# A minibinder against a cyanobacterial anti-anti-sigma factor

A histidine, able both to form hydrogen bonds and to lie flat against other side chains, stands out at this largely helical, hydrophobic site. It belongs to the target, an anti-anti-sigma regulatory factor (antagonist of anti-sigma factor) from Cyanobacteriota.

Target sequence: MGVNPCILADSQDTHRSREEICMNVVIQPQGNLDLKASAMLQQNIARLAWEKYNRWFIDLGEVTTVSHSGLIALITANQLAKKTGRRLSLCNLKGSVMYLLEITELDRLLDILSDDDEPMGVVDKIVF

Starting binder, 65 residues: MTFTLYLKSEEQARRLARSLKKFFESEAEEGNEVSIEVYPEEGRYVLYIKINGEDYQFDIVIKPQ

A model of the two together, with the target as the first chain:
Amino acid sequence: MGVNPCILADSQDTHRSREEICMNVVIQPQGNLDLKASAMLQQNIARLAWEKYNRWFIDLGEVTTVSHSGLIALITANQLAKKTGRRLSLCNLKGSVMYLLEITELDRLLDILSDDDEPMGVVDKIVF
Amino acid sequence: MTFTLYLKSEEQARRLARSLKKFFESEAEEGNEVSIEVYPEEGRYVLYIKINGEDYQFDIVIKPQ
């Protein structure tokens, strides 16, 4: 396979752009998605729309509860990713969060990775 | 802010609208004010959510394939 669009071009300069066109970013809230954490999530997601990352992950491994604002922030992030041509996935969900998404049927609208999946490629991380 | 969610059947749309209504009617964190109103319309459910003075609107649109 000659061309890998997810690798920075300065490693091997064949038919790929010198710019990295497939980069991954992981956003990890460090606690429950209360009002403040939800606002920070929205701010970080809005900033990503102006960055080169094509693959967005929200790592919910430190999140046990999702506030009203938290659910809005997750839906908003998904809608912005779709609107801007990016792919957003949620990962490391605790059972309480997964249950909330299941009973609201949002699990059909949000891409939720299994526990065995991990972000691949160049991974930058935003923790808050 | 308004965002649109597409669902394939009326049953799914109704369940989503009811479940979101129940969730947003649950007790808010201390110091926060949350309200929701749900309106069935032709081919959709419109949800108006207010959190601490900020307005959000969900359009849950039924789009059979």

That histidine is target H68. All structures and binding outcomes here are computer predictions, not measurements. Every change is to the binder, and each mutant is compared with the baseline, the best design so far.

## Helix 1, the strands and the loops

What happens with L5->F, F23->M and I36->A?

Result: Predicted binding is much weaker. L5 in strand 1 ordinarily meets target L109, F23 in helix 1 meets target H68, L71 and L100, and I36 in strand 2 has no consistent partner. The mutant cannot be placed reliably, and no single change can be blamed.

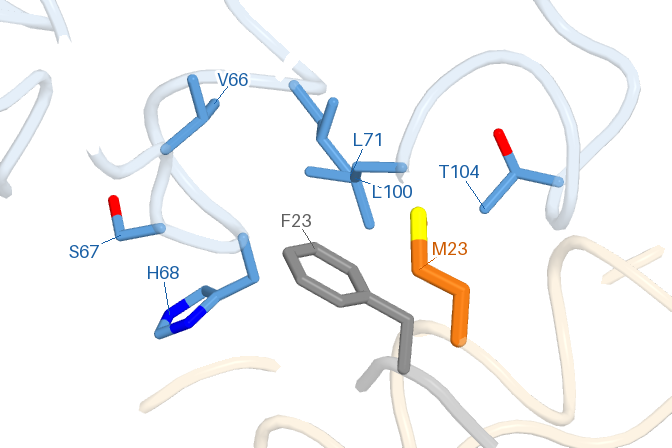
F23->M near target H68, L71 and L100, with the old side chain gray, the new one orange and target residues blue. Throughout, dashed lines are the polar contacts of just the one model drawn; a bond that most other predictions lack is treated as absent in the text.

How do L7->V, S26->Q and V34->E fare?

Result: Together they are predicted to impair binding. Loop residue 26 keeps its backbone hydrogen bond to target H68 but loses the side-chain one. In strand 2, glutamate gives up valine's contact with H68, while position 7 in strand 1 no longer grazes target L109. The looser hold on the histidine may be responsible.

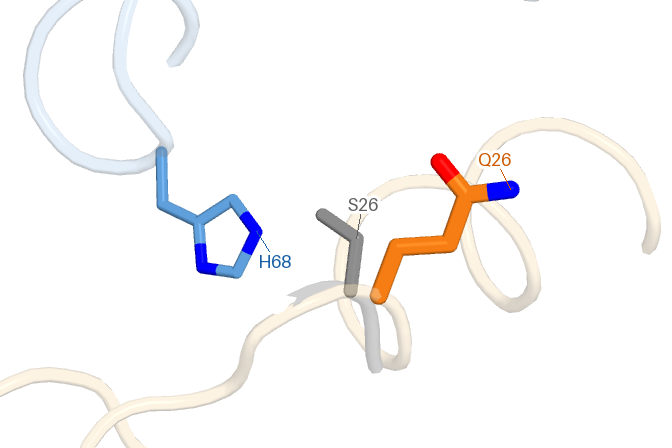
S26->Q beside target H68.

What about L7->H, E27->Q and N52->S?

Result: The combination is predicted to be strongly deleterious. H7 reaches target R108 and loop residue Q27 settles against target H68, while loop position 52 loses its faint contact with target L35. Binder F3, F23 and F24 each lose an interaction, which may outweigh the gains.

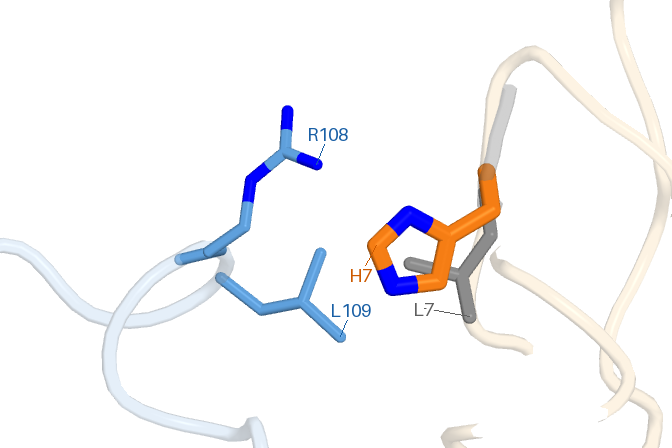
L7->H with target R108 and L109.

What follows from L7->I, N52->K and Y56->A?

Result: Predicted binding weakens sharply, and no dependable complex emerges. L7 and N52 only skim the target, whereas Y56 in strand 4 covers target I72. Removing that ring is a plausible cause, though it is not tested alone.

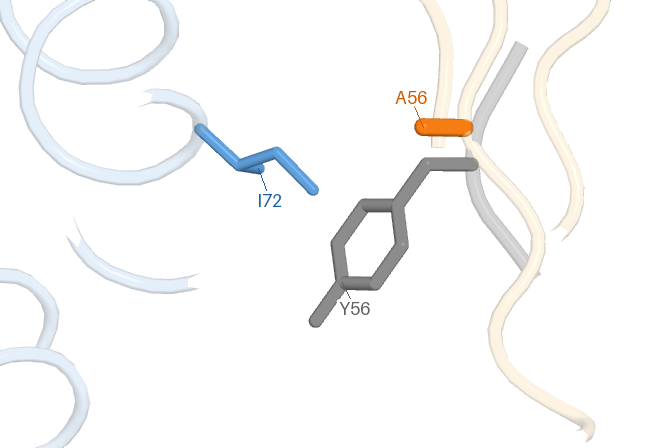
Y56->A beside target I72.

How does the binder respond to F24->L, V34->Q and F58->L?

Result: These changes are predicted to impair binding severely, leaving its placement uncertain. In the baseline, F24 in helix 1 meets target H68, L71 and I72, V34 meets H68, and F58 in strand 4 meets I72 and I75. Shrinking both rings while making position 34 polar may remove too much hydrophobic surface.

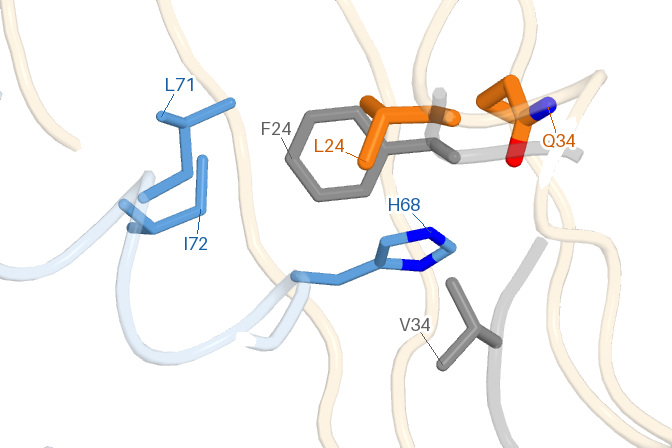
F24->L and V34->Q near target H68, L71 and I72.

## The loop facing target S69

What does N32->E do?

Result: Predicted binding is stronger. The loop's asparagine only brushes target L35. Glutamate rests against it and forms hydrogen bonds with target H68 and S69, including the S69 backbone. Its extra length and carboxylate probably suit this polar start of a helix. Although binder F3 loses target I75, E32 joins the baseline.

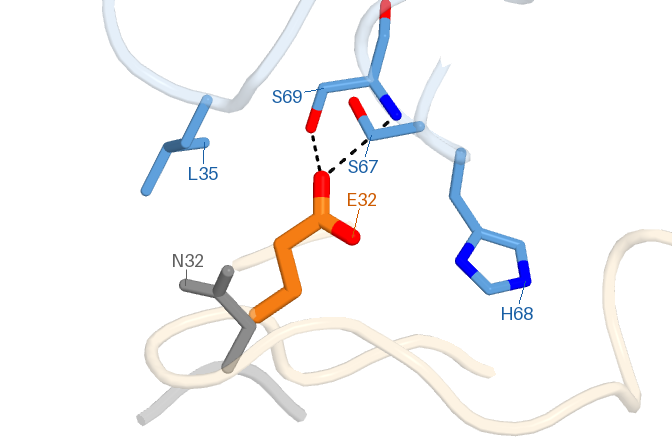
N32->E among target L35, S67, H68 and S69.

## Strands 1 and 2

What is the effect of V38->L?

Result: This change is predicted to be deleterious. Neither residue at this strand 2 position holds a contact with the target, yet binder F23 and S26 lose their backbone hydrogen bonds to target H68. The larger side chain may act indirectly, through the binder's fold.

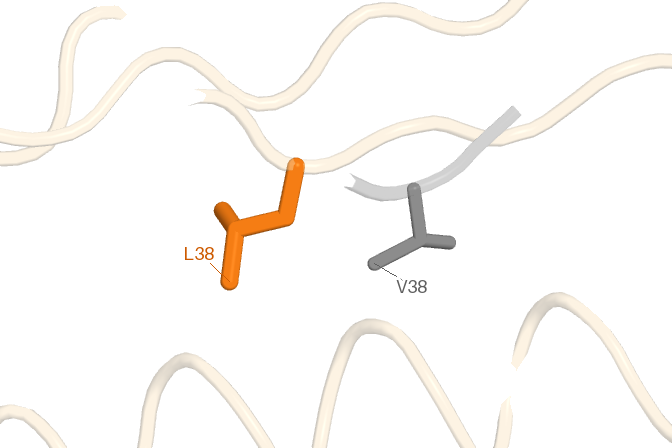
V38->L, with no target residue close enough to draw.

What does L5->F do alone?

Result: It is predicted to improve binding, and F5 is carried forward. Leucine touches target Q79 and L109, whereas phenylalanine keeps only L109. Nearby, binder F3 regains target I75 and T4 loses its backbone hydrogen bond to Q79. The ring may fill this hydrophobic edge better, but the contacts do not clearly explain the gain.

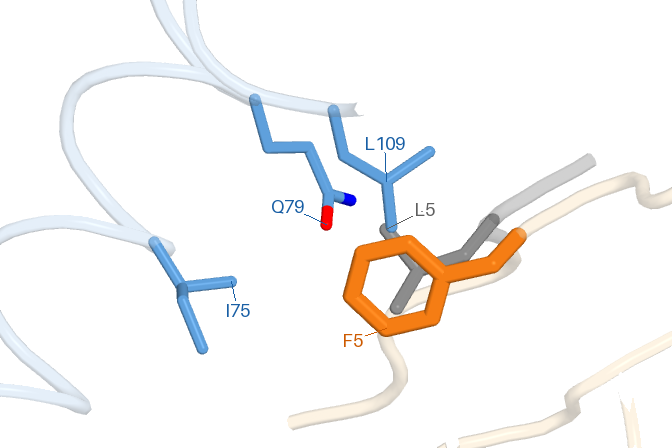
L5->F with target I75, Q79 and L109.

How does V38->L behave with F5 present?

Result: Predicted binding is far weaker. Position 38 still stays off the target, and the same backbone bonds to target H68 disappear. Binder L20 also shifts from target L106 to T104, again suggesting an indirect disturbance.

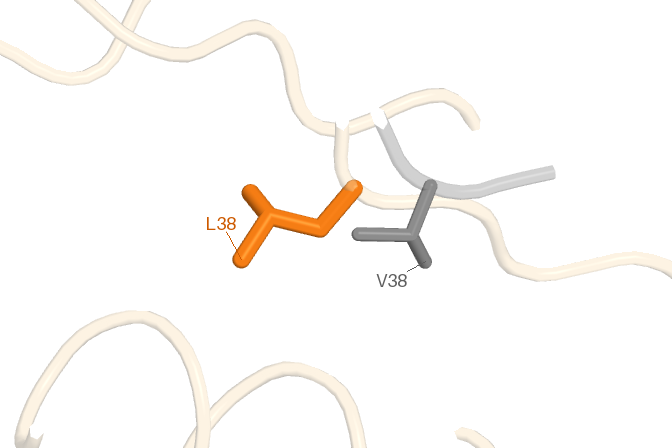
V38->L, with the old binder laid onto the new pose and no target residue close enough to draw.

## The face of helix 1

What happens with F23->M by itself?

Result: The change is predicted to be highly deleterious. F23 lies among target H68, L71, L100 and T104, and with methionine no convincing binding arrangement is found. A flexible chain apparently cannot replace a broad, rigid ring here. This could also account for the earlier mutant containing M23.

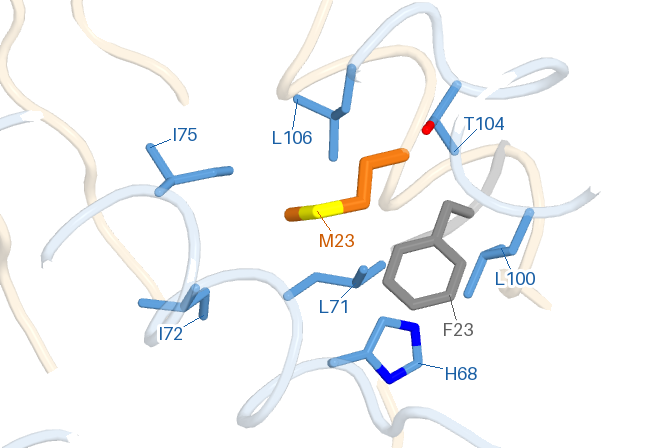
F23->M near target H68, L71, L100 and T104.

What comes of F24->D, E32->L and F58->R?

Result: Predicted binding is much weaker, with no trustworthy model of the complex. Charges replace the rings facing target L71, I72 and I75, and leucine cannot supply E32's side-chain hydrogen bonds to target S67, H68 and S69. Any of these mismatches could contribute.

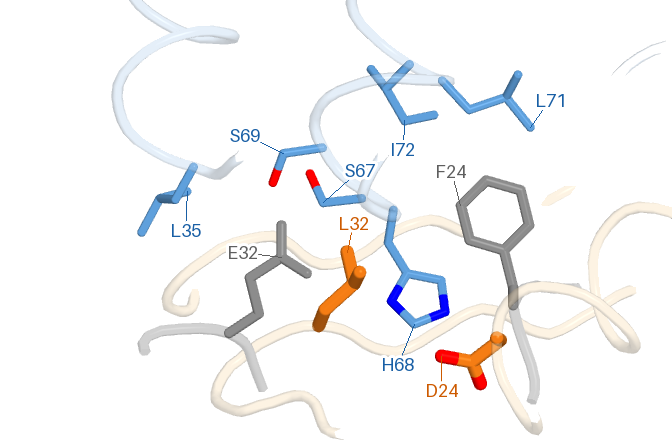
E32->L and F24->D near target S67, H68, S69, L71 and I72, with the mutant laid onto the baseline's pose.

What about L20->S?

Result: It is predicted to impair binding greatly. L20 in helix 1 touches target L106, and the serine mutant has no reliable placement. A small polar residue probably leaves a gap at this hydrophobic spot, and may also support the binder's helix less well.

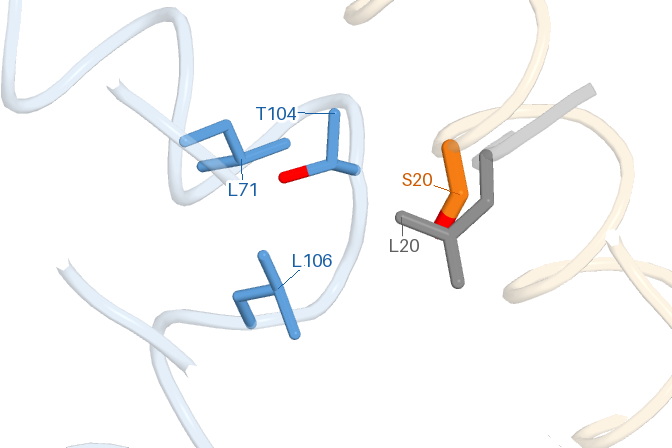
L20->S near target L71, T104 and L106, with the mutant laid onto the baseline's pose.

## Side chains across the hydrophobic patch

How do F3->Y, Q12->F and Y56->W fare?

Result: The combination is predicted to be beneficial, and all three enter the baseline. In helix 1, Q12 scarcely reaches target R108, whereas F12 lies against R108 and L109. Y3 in strand 1 keeps target T76 and Q79 but releases I75, F5 moves from L109 to I75 and Q79, and W56 stays on I72. Broader coverage may help, but the credit cannot be divided.

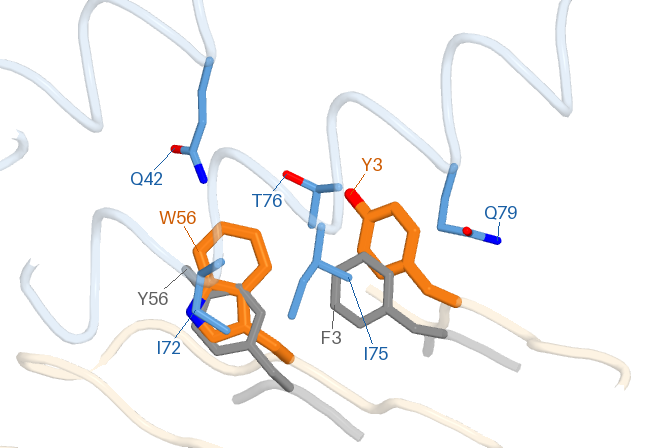
F3->Y and Y56->W with target I72, I75, T76 and Q79.

What does F24->L do alone?

Result: It is predicted to be neutral, so F24 stays. Leucine loses target L71 but retains H68 and I72 and adds a backbone hydrogen bond to H68. In this baseline, a hydrophobic side chain without a ring seems sufficient.

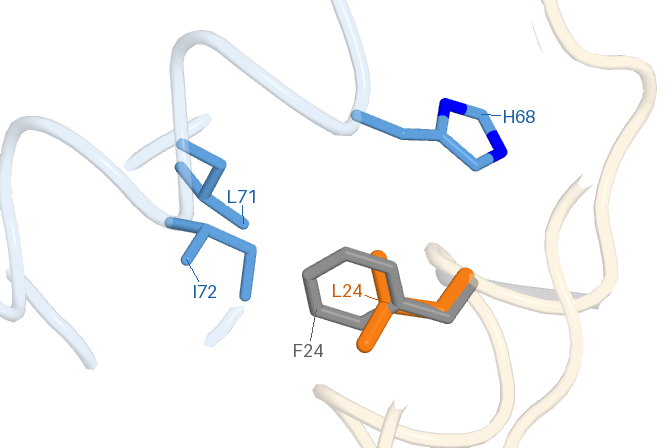
F24->L with target H68, L71 and I72.

What follows from F5->L, L20->I and E29->L?

Result: Predicted binding drops steeply, and the binder's position becomes unclear. The changes shrink the residue facing target I75 and Q79, alter the branching beside L106, and remove a loop charge next to target S67. Reversing the earlier gain at position 5 may be part of the cost.

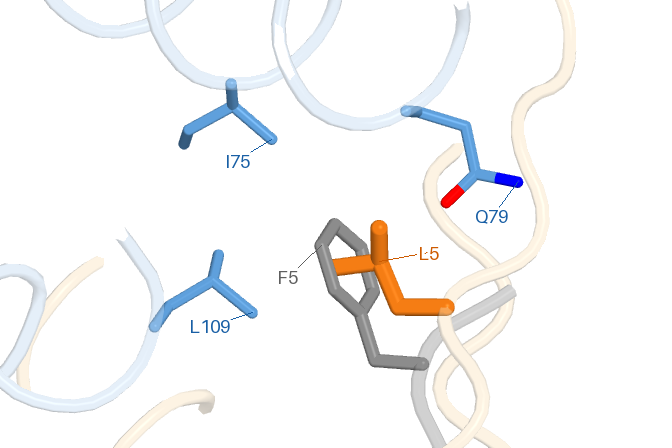
F5->L with target I75, Q79 and L109.

And F24->Y, E29->K and F58->W?

Result: Together they are predicted to be strongly deleterious, and no credible complex forms in the model. Both rings facing target I72 grow, and the charge beside target S67 reverses. Crowding is possible, but the effects cannot be separated.

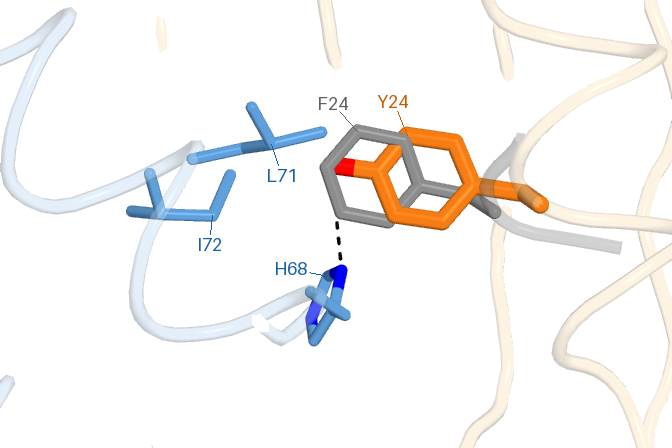
F24->Y with target H68, L71 and I72.

## Around target H68 and I72

What is the effect of I49->T?

Result: Predicted binding is far weaker. I49 in strand 3 touches target I72, which the smaller, polar threonine fails to hold. Binder F24, E29 and E32 also lose contacts, suggesting that isoleucine supports the surrounding interface.

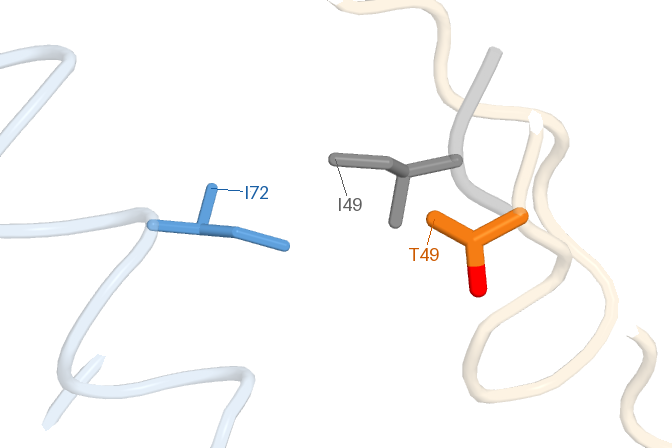
I49->T beside target I72.

What happens with E32->F?

Result: It is predicted to impair binding severely. Phenylalanine leans on target H68 but gives up L35 and the hydrogen bonds to S67 and S69. Together with N32->E, this suggests that the position needs both reach and hydrogen-bond acceptors.

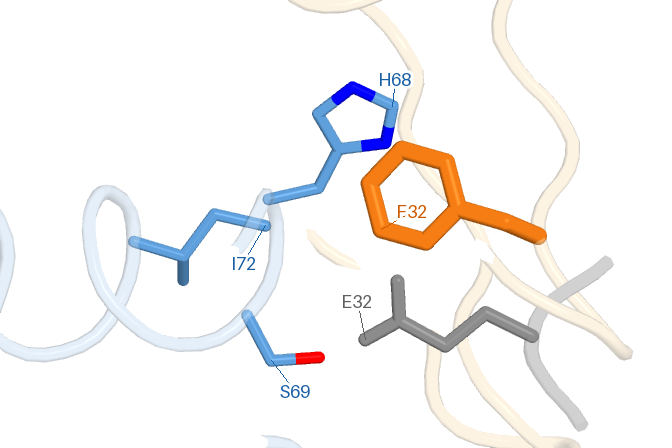
E32->F near target H68, S69 and I72, with the old binder laid onto the new pose.

What does F23->Y do?

Result: Predicted binding is essentially unchanged, and F23 is retained. Tyrosine preserves the contacts with target H68, L71, L100 and T104, loses S67 and adds a hydrogen bond to the target V66 backbone. The shared ring appears to matter more than the hydroxyl.

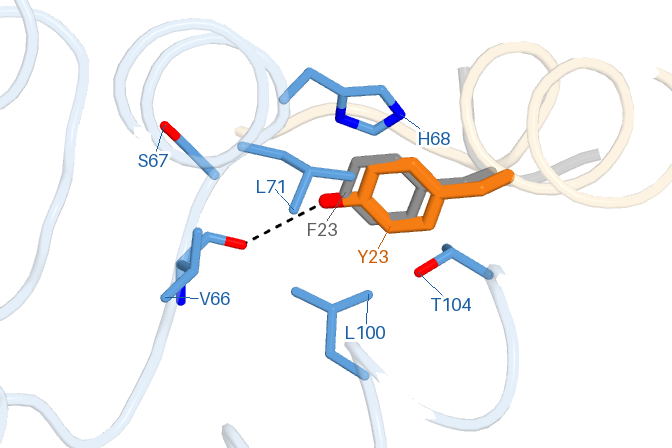
F23->Y among target V66, H68, L71, L100 and T104.

## The whole interface

The best design carries F3->Y, L5->F, Q12->F, N32->E and Y56->W. Its predicted binding is much stronger than the starting binder's, and its interface is modelled with confidence.

Final binder: MTYTFYLKSEEFARRLARSLKKFFESEAEEGEEVSIEVYPEEGRYVLYIKINGEDWQFDIVIKPQ

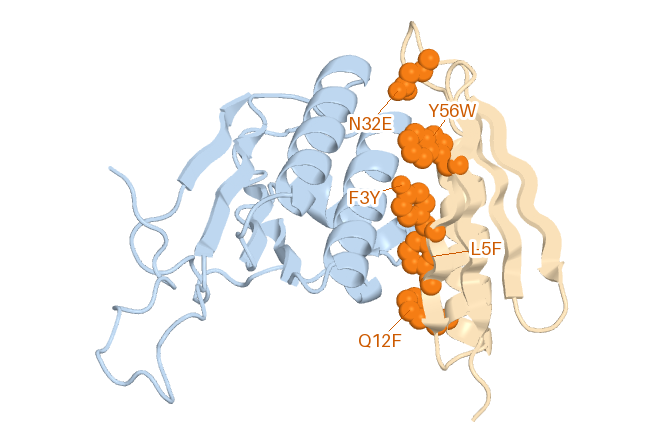
The final complex, with the target pale blue, the binder pale orange and side chains that differ from the start as orange spheres.

## What this target wants

The predictions favor a hydrophobic centre bordered by well-placed hydrogen bonds. Binder position 23 needs an aromatic ring, phenylalanine or tyrosine, against target H68, L71 and L100. Position 24 accepts phenylalanine or leucine, while L20 and I49 supply hydrophobic bulk against target L106 and I72. At position 32, glutamate is favored for bonding to target S67 and S69.

Along the edge, the predictions prefer phenylalanine to leucine at binder position 5. Y3, F12 and W56 are supported only as a group, and F58's place against target I72 and I75 is never tested alone.

The changes to avoid are methionine at binder position 23, small polar residues at 20 or 49, and phenylalanine at 32. Leucine at 38 is also predicted to weaken binding, even though it makes no steady contact with the target.